User: The target is a type I secretion C-terminal target domain-containing protein from Cyanophyceae, possibly just one domain of it: ADIFRYNSLVDIGDTITDFEVGIDKIDLSELLSGINYSGSNPIDDSYVKFRSLGSDTIVQIDPDGIGSARALNFIRLQNVSAILMNNPDNFIF

The starting binder is this nanobody: QVQLVESGGGLVQAGGSLRLSCAASGSISSSYTMGWYRQAPGKQREVVATSWSDGLTYYADSVKGRFTISRDNDKNTVDLQMNNLKPEDTADYYCRASRLSSRVGSYDYWGQGTQVTVSS

Computed backbone of the complex, before any changes:
């Protein structure tokens, strides 16, 4: 089990080729703190979003949640289902 | 070991253009991301543009429509075409090559930087 940590938006553009859903975790706690997110569920609050790209998933960060700012394509997960990835258990918030 | 070598910086008048180039030497996995960052005096380093190995790109809002990142995976190069330059684009520009993966090993390399000065 591995933890992939991203500390701020300057780390945008990473590709993870072998993420194991249900085993590995993405740690976004420092990143979310740095954009002043203070809620308990970033997925429900629309700060973390998911898009399918072929067989891959893009994890998106929306720095203002539901606002008009566009979500940023932050991490690409190769061969990962967006449906399975859309689960807080895959993250450390 | 990877070394990143930037070129193309210099002095240019506002409204002008420059093309920055970055070449990676040494062994690099085909799954790495290359990007351009900049830091003006007294400011924090910020992302300008990134290019993923499969062509997905990101641009900061301040440069969107004016800057174009392009990548040649065969040559392990990434270029930044900067058009309609403004004095606020004045900064040291840095190339970055990175990948974060627990099973392949991670790497995060930065170049030495190239200075861009845009005069009014």
């Amino acid at each position: 089990a591995d933890i992939f940590r991203y500390n701020s938006l300057v780390d945008i553009g990473d590709t993870i080729t072998d993420f194991e859903v249900g085993i590995d975790k993405i740690d976004l706690s420092e990143l979310l703190s740095g954009i002043n997110y203070s809620g308990s569920n970033p997925i429900d609050d629309s700060y973390v979003k998911f898009r399918s790209l072929g067989s891959d998933t893009i994890v998106q960060i929306d720095p203002d949640g539901i606002g008009s700012a566009r979500a940023l394509n932050f991490i690409r997960l190769q061969n990962v289902s967006a449906i399975l990835m859309n689960n807080p258990d895959n993250f450390i918030f | 070991q990877v070394q990143l070598v930037e070129s193309g910086g210099g002095l240019v008048q506002a409204g002008g253009s420059l093309r920055l180039s970055c070449a990676a030497s040494g062994s690099i996995s085909s799954s790495y991301t290359m990007g351009w960052y900049r830091q003006a005096p007294g400011k924090q380093r910020e992302v300008v543009a990134t290019s993923w190995s499969d062509g997905l790109t990101y641009y900061a809002d301040s440069v969107k429509g004016r800057f174009t990142i392009s990548r040649d995976n065969d040559k392990n190069t990434v270029d930044l075409q900067m058009n309609n330059l403004k004095p606020e684009d004045t900064a040291d520009y840095y190339c970055r090559a990175s990948r974060l993966s627990s099973r392949v090993g991670s790497y995060d390399y930065w170049g030495q930087g190239t200075q861009v000065t845009v005069s009014s």

Where does it sit?

Reply: The structures here are models, so every effect on binding is a prediction and not a measurement. With each chain numbered sequentially, the binder's CDR3 lies by target Asp11 and Asp14 and reaches an acidic patch of Asp2, Asp18, Glu20 and Asp24. CDR2 covers target Ile12, Gly13 and the strand from Leu72 to Arg76, while framework Tyr37 meets target Val10.

User: The first round combines W52Y and Y58M. Binder Trp52 hydrogen-bonds to the target's Gly13 backbone and packs against Gly13, Ile58, Phe74, Ile75 and Arg76; binder Tyr58 rests on Ile12 and Leu72. With only these differences, would binding stay the same?

Reply: No, it is predicted to fall sharply, and the model finds no reliable placement. Shrinking one aromatic and removing another may cost packing, but their effects cannot be separated.

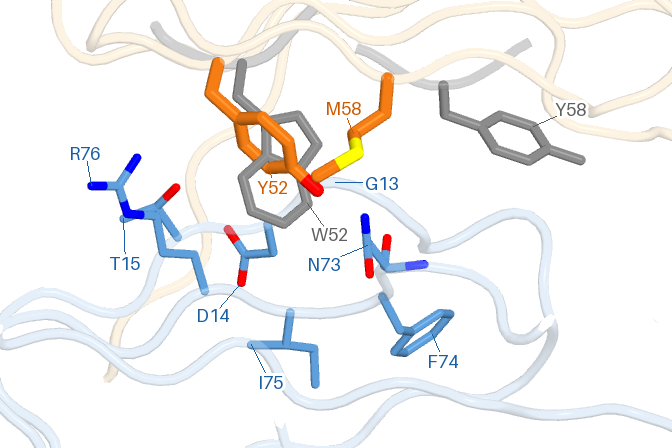
W52Y and Y58M near target Gly13 and Asn73 to Arg76, with old side chains gray, new ones orange and target residues blue. Here and below, any dashes link polar atoms that lie close in one sampled model; the text goes by what most predictions agree on, which may be fewer bonds.

User: Is W52I alone, removing that same tryptophan, expected to keep, gain or lose binding?

Reply: It is likely to lose binding, and its position on the target is uncertain. Isoleucine probably cannot cover the surface that the broad indole ring does. The starting design remains the current lead.

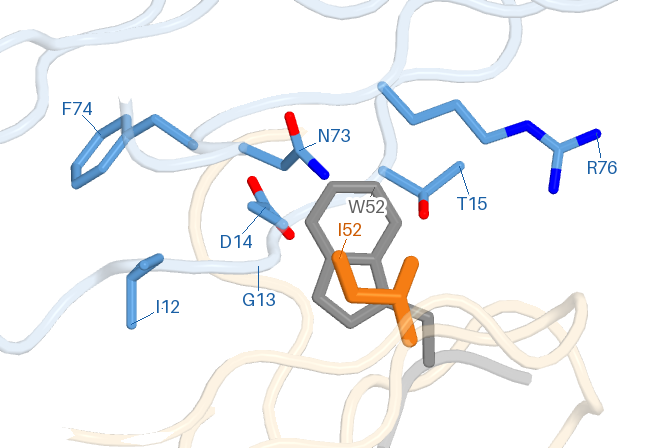
W52I beside target Gly13, Phe74 and Arg76.

User: Binder Ser98, in CDR3, has no lasting contact with the target. Does the nanobody bind better with S98G?

Reply: Yes, better by prediction, and this becomes the current lead. Gly98 only grazes target Gly13, but binder Arg99 gains a salt bridge with Asp11, packing on Asp14 and a backbone hydrogen bond with Thr15, while binder Leu100 loses its bond to Asp14. Glycine's flexibility may let the loop settle differently.

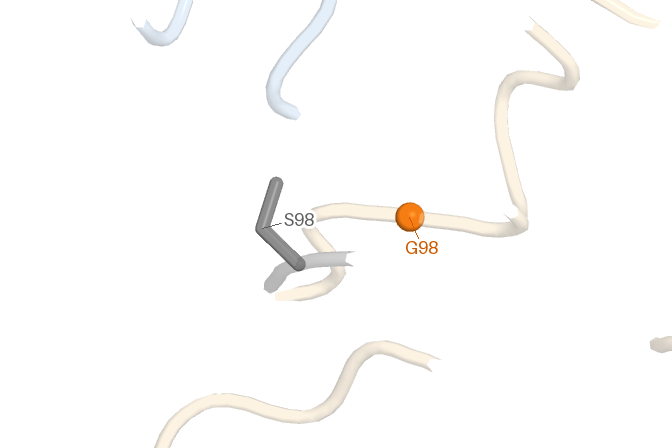
S98G, with no target residue close enough to draw.

User: Binder Ser102 lightly brushes target Phe4, Thr17 and Asp18. Is binding preserved, improved or reduced following S102K?

Reply: Greatly reduced in the prediction, with no dependable pose, so the replacement is dropped. Lysine might seem suited to the nearby acids, and the contacts do not explain the loss.

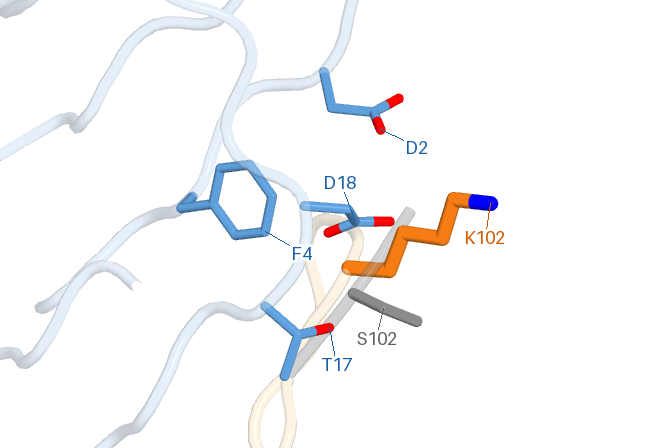
S102K near target Asp2, Phe4, Thr17 and Asp18.

User: In the current lead, binder Trp52 lies against target Gly13, Asn73, Ile75 and Arg76. Is W52V tolerated without loss of affinity?

Reply: No, much of the predicted affinity is lost, and the complex cannot be modelled with confidence. Like isoleucine, valine seems too small for this surface. Trp52 stays.

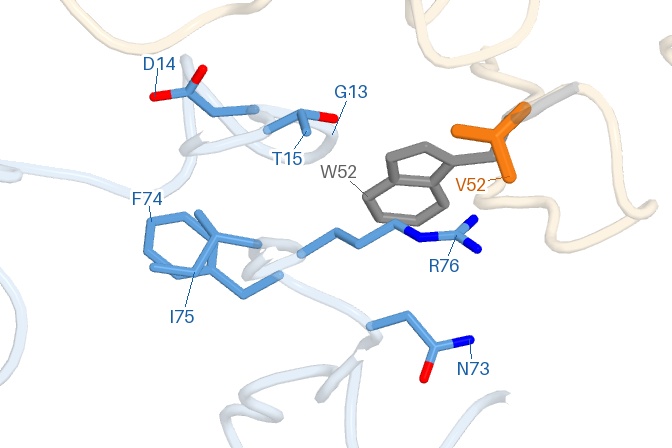
W52V, laid onto the earlier design's pose, near target Gly13 and Asn73 to Arg76.

User: Binder Ser101 touches target Phe4 and Ile16, hydrogen-bonds to Asp14, and pairs its backbone with Thr15 and Thr17. If S101L were the only difference, would binding remain the same?

Reply: No, it is predicted to increase, giving a new current lead. Leucine gives up the Asp14 bond but keeps the backbone pairing, and probably fills the hydrophobic spot at Phe4 and Ile16 better. Elsewhere, binder Asp54 switches from target Arg76 to Arg51 and Asn73, and Tyr58 reaches Leu9, while Thr33 loses its Gly13 bond and Trp52 leaves Arg76.

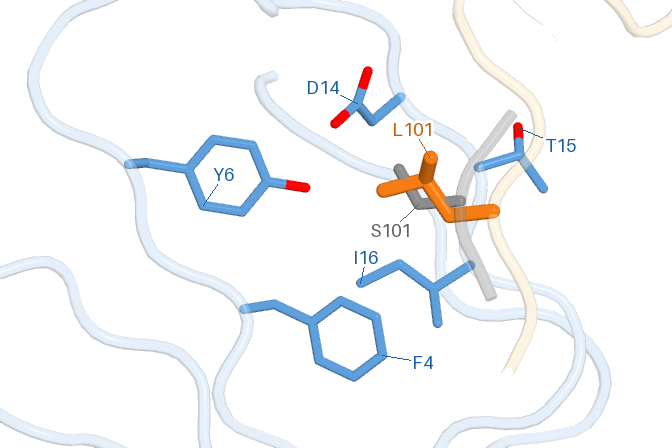
S101L among target Phe4, Tyr6, Asp14 and Ile16.

User: Binder Ser31, in CDR1, just grazes target Arg76. Should S31D keep, gain or lose binding?

Reply: It is likely to keep it. The aspartate also only skims Arg76 and forms no salt bridge, so it is not carried forward.

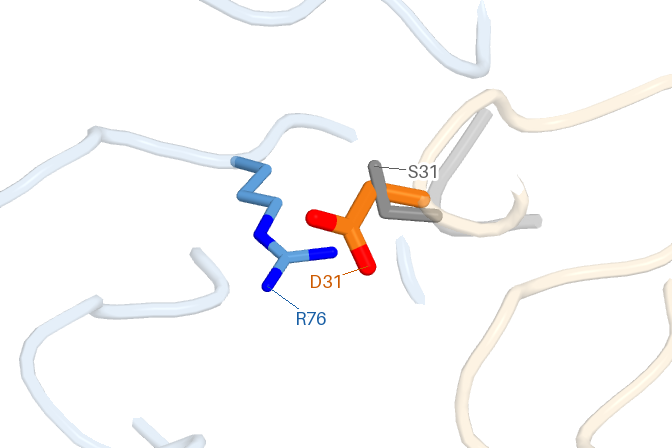
S31D beside target Arg76.

User: Next come L56I and R103T. Binder Leu56 skims target Arg51 and Asn73, while binder Arg103 forms salt bridges with Asp2, Glu20 and Asp24. Is binding better?

Reply: No, it is predicted to be worse, and both are dropped. Ile56 touches as lightly as leucine. Thr103 contacts Asp2, Phe4 and Asp18 but no longer reaches Glu20 or Asp24. That is a plausible cause, though neither replacement is tried alone.

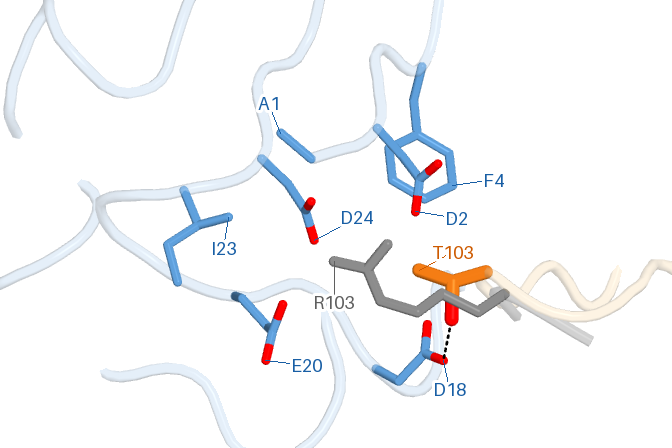
R103T near target Asp2, Phe4, Asp18, Glu20 and Asp24.

User: Binder Tyr32 has no stable target contact, and Leu56 still skims Arg51 and Asn73. Do Y32S and L56F preserve, improve or reduce binding?

Reply: They improve predicted binding, and the pair enters the current lead. Ser32 hydrogen-bonds to target Thr15, and Phe56 packs against Asn73. Either new contact could account for the gain.

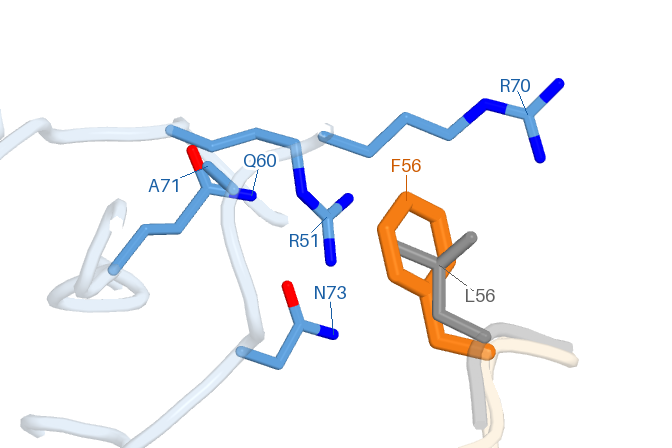
L56F near target Arg51, Arg70 and Asn73.

User: Binder Leu101 sits against target Phe4 and Ile16. Is the reversal L101S tolerated?

Reply: No, computed affinity drops steeply, so leucine stays. Serine keeps the backbone pairing and regains the Asp14 bond but loses Ile16, and binder Ser32 lets go of Thr15. Hydrophobic packing appears to be worth more here than a hydrogen bond.

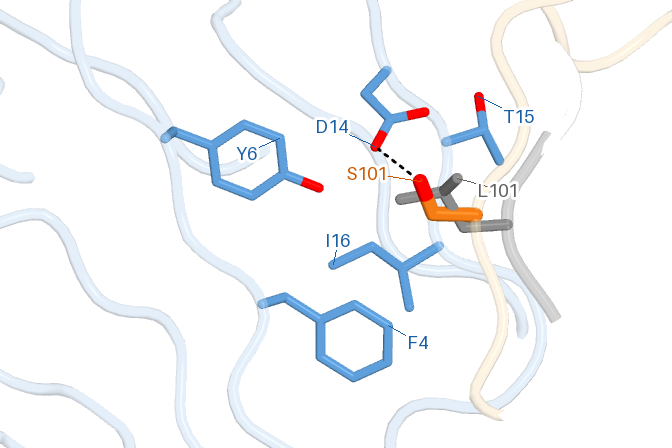
L101S near target Phe4, Asp14 and Ile16.

User: This round has S53D, F56E and L100V. Binder Ser53 brushes target Arg76, Phe56 lies on Asn73, and Leu100 on Thr15. Would binding stay the same?

Reply: No, it is expected to increase, and all three join the current lead. Asp53 forms a salt bridge with Arg76, and Glu56 forms one with Arg70 while still touching Asn73. Val100 only grazes Thr15 and Thr17. Matching the target's arginines with acids is a likely reason, but no single replacement can be credited.

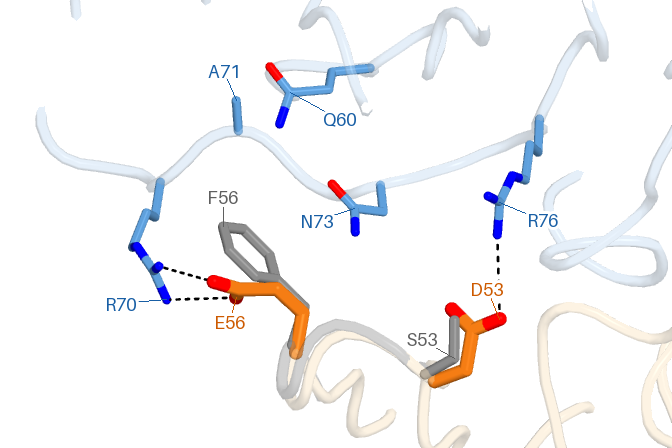
F56E and S53D near target Arg70, Asn73 and Arg76.

User: Binder Tyr58 packs against target Leu9, Ile12 and Leu72. Arg96 bonds to the Val10 backbone and pairs with Asp11, and Ser102 skims Thr17 and Asp18. Would Y58F, R96K and S102Q together keep, gain or lose binding?

Reply: They are likely to lose a great deal, and are set aside. Phe58 retains only Leu72, Lys96 holds no lasting contact, and Gln102 brushes Asp18. Conservative replacements can evidently disrupt contacts, though the blame cannot be divided.

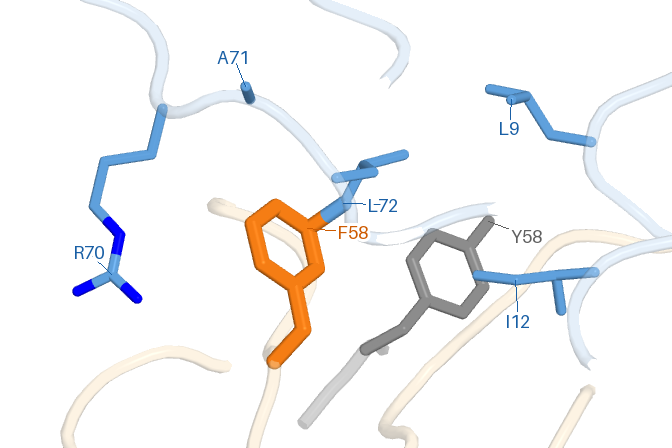
Y58F near target Leu9, Ile12 and Leu72.

User: Binder Asp53 pairs with target Arg76, and Arg103 with the whole acidic patch. Is binding better with D53G and R103G?

Reply: No, the prediction is far worse, with no trustworthy pose, so neither is kept. Losing salt bridges in two separate regions at once is the probable reason.

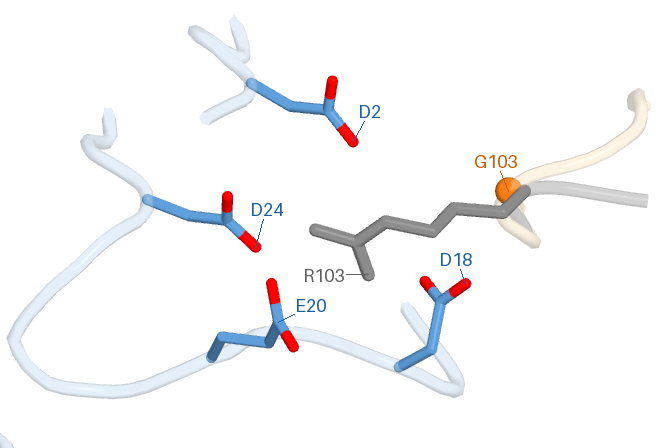
R103G near target Asp2, Asp18, Glu20 and Asp24.

User: What about R96F alone, replacing the binder arginine that holds target Val10 and Asp11? Is binding preserved, improved or reduced?

Reply: Strongly reduced in the model, so Arg96 stays. Phenylalanine merely grazes Ile12, and binder Tyr58 slips off Leu9 and Ile12. Since lysine also loses the Val10 and Asp11 contacts, arginine's reach and hydrogen-bonding geometry probably matter beyond its charge.

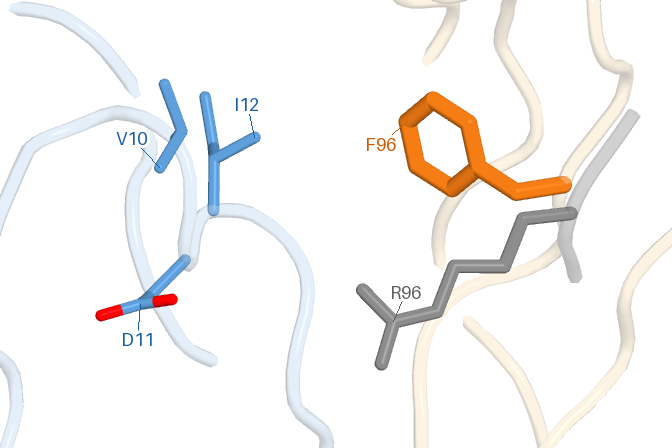
R96F beside target Val10, Asp11 and Ile12.

User: Binder Arg103 bridges to target Asp2, Asp18, Glu20 and Asp24. Is R103H tolerated?

Reply: Yes, with predicted affinity about unchanged, so the current lead keeps arginine. Histidine hydrogen-bonds to Asp2, Asp18 and Asp24 and packs against Glu20. Polar contact across the patch can apparently stand in for salt bridges.

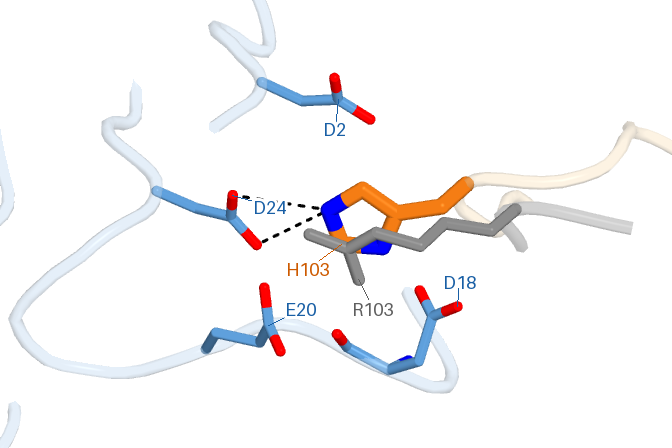
R103H among target Asp2, Asp18, Glu20 and Asp24.

User: If L101N were the only difference, replacing the binder leucine on target Phe4 and Ile16, would binding remain the same?

Reply: No, a large decrease is predicted, and leucine is retained. Asparagine hydrogen-bonds to Tyr6 and Asp14 and keeps Ile16, but loses Phe4. As with serine, polar bonds seem a poor exchange for hydrophobic packing.

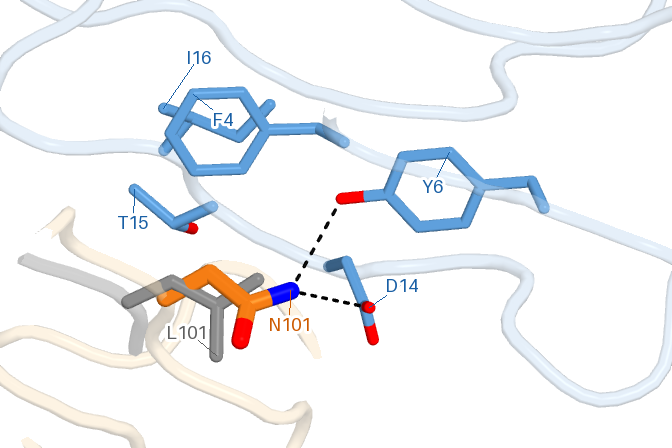
L101N among target Phe4, Tyr6, Asp14 and Ile16.

User: Binder Thr50 lightly touches target Ile12, and Asp53 pairs with Arg76. Are T50Y and D53Q expected to keep, gain or lose binding?

Reply: They are likely to lose binding heavily, and both are dropped. Tyr50 packs on Ile12 and bonds to the Asn73 backbone, but Gln53 offers Arg76 only a hydrogen bond. Binder Tyr37 loses its packing on Val10, and Arg96 its bond there. Crowding by the tyrosine, the missing charge, or both could be responsible.

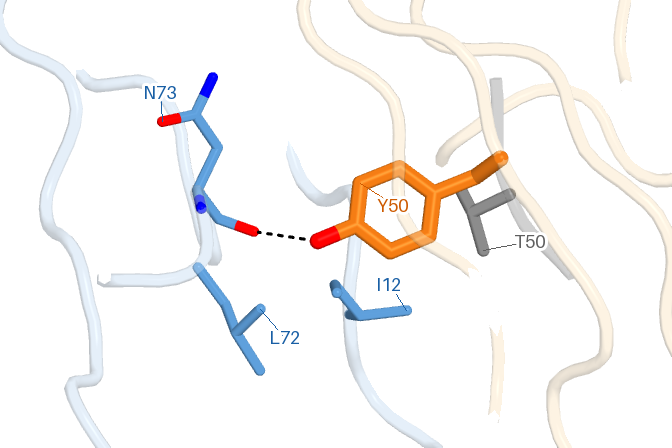
T50Y near target Ile12, Leu72 and Asn73.

User: Which design is best overall?

Reply: The one from round eleven, carrying Y32S, S53D, L56E, S98G, L100V and S101L. It has a confidently modelled interface and is predicted to bind far better than the start: QVQLVESGGGLVQAGGSLRLSCAASGSISSSSTMGWYRQAPGKQREVVATSWDDGETYYADSVKGRFTISRDNDKNTVDLQMNNLKPEDTADYYCRAGRVLSRVGSYDYWGQGTQVTVSS

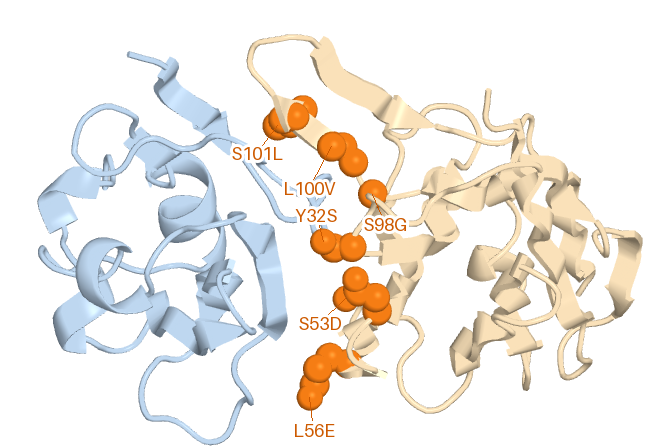
The final complex, with the target pale blue, the binder pale orange and side chains that differ from the start as orange spheres.

User: What does this target want from a binder?

Reply: In CDR3, the predictions favor a flexible glycine at 98 and a hydrophobic leucine at 101, against target Phe4 and Ile16, with the loop's backbone paired to Thr15 and Thr17. They favor binder Arg96 and Arg99 toward target Asp11 and Asp14, and arginine or histidine at 103 for the acidic patch.

In CDR2, they favor a broad tryptophan at 52 over target Gly13 and Asn73 to Ile75. The best design also keeps Tyr58 on target Leu9, Ile12 and Leu72, and sets binder acids at 53, 54 and 56 against Arg76, Arg51 and Arg70, though these are never tested singly.

The predictions argue against smaller aliphatic residues at 52, polar ones at 101, phenylalanine at 96 and lysine at 102. Extra hydrogen bonds or a nearby opposite charge do not by themselves ensure better predicted binding.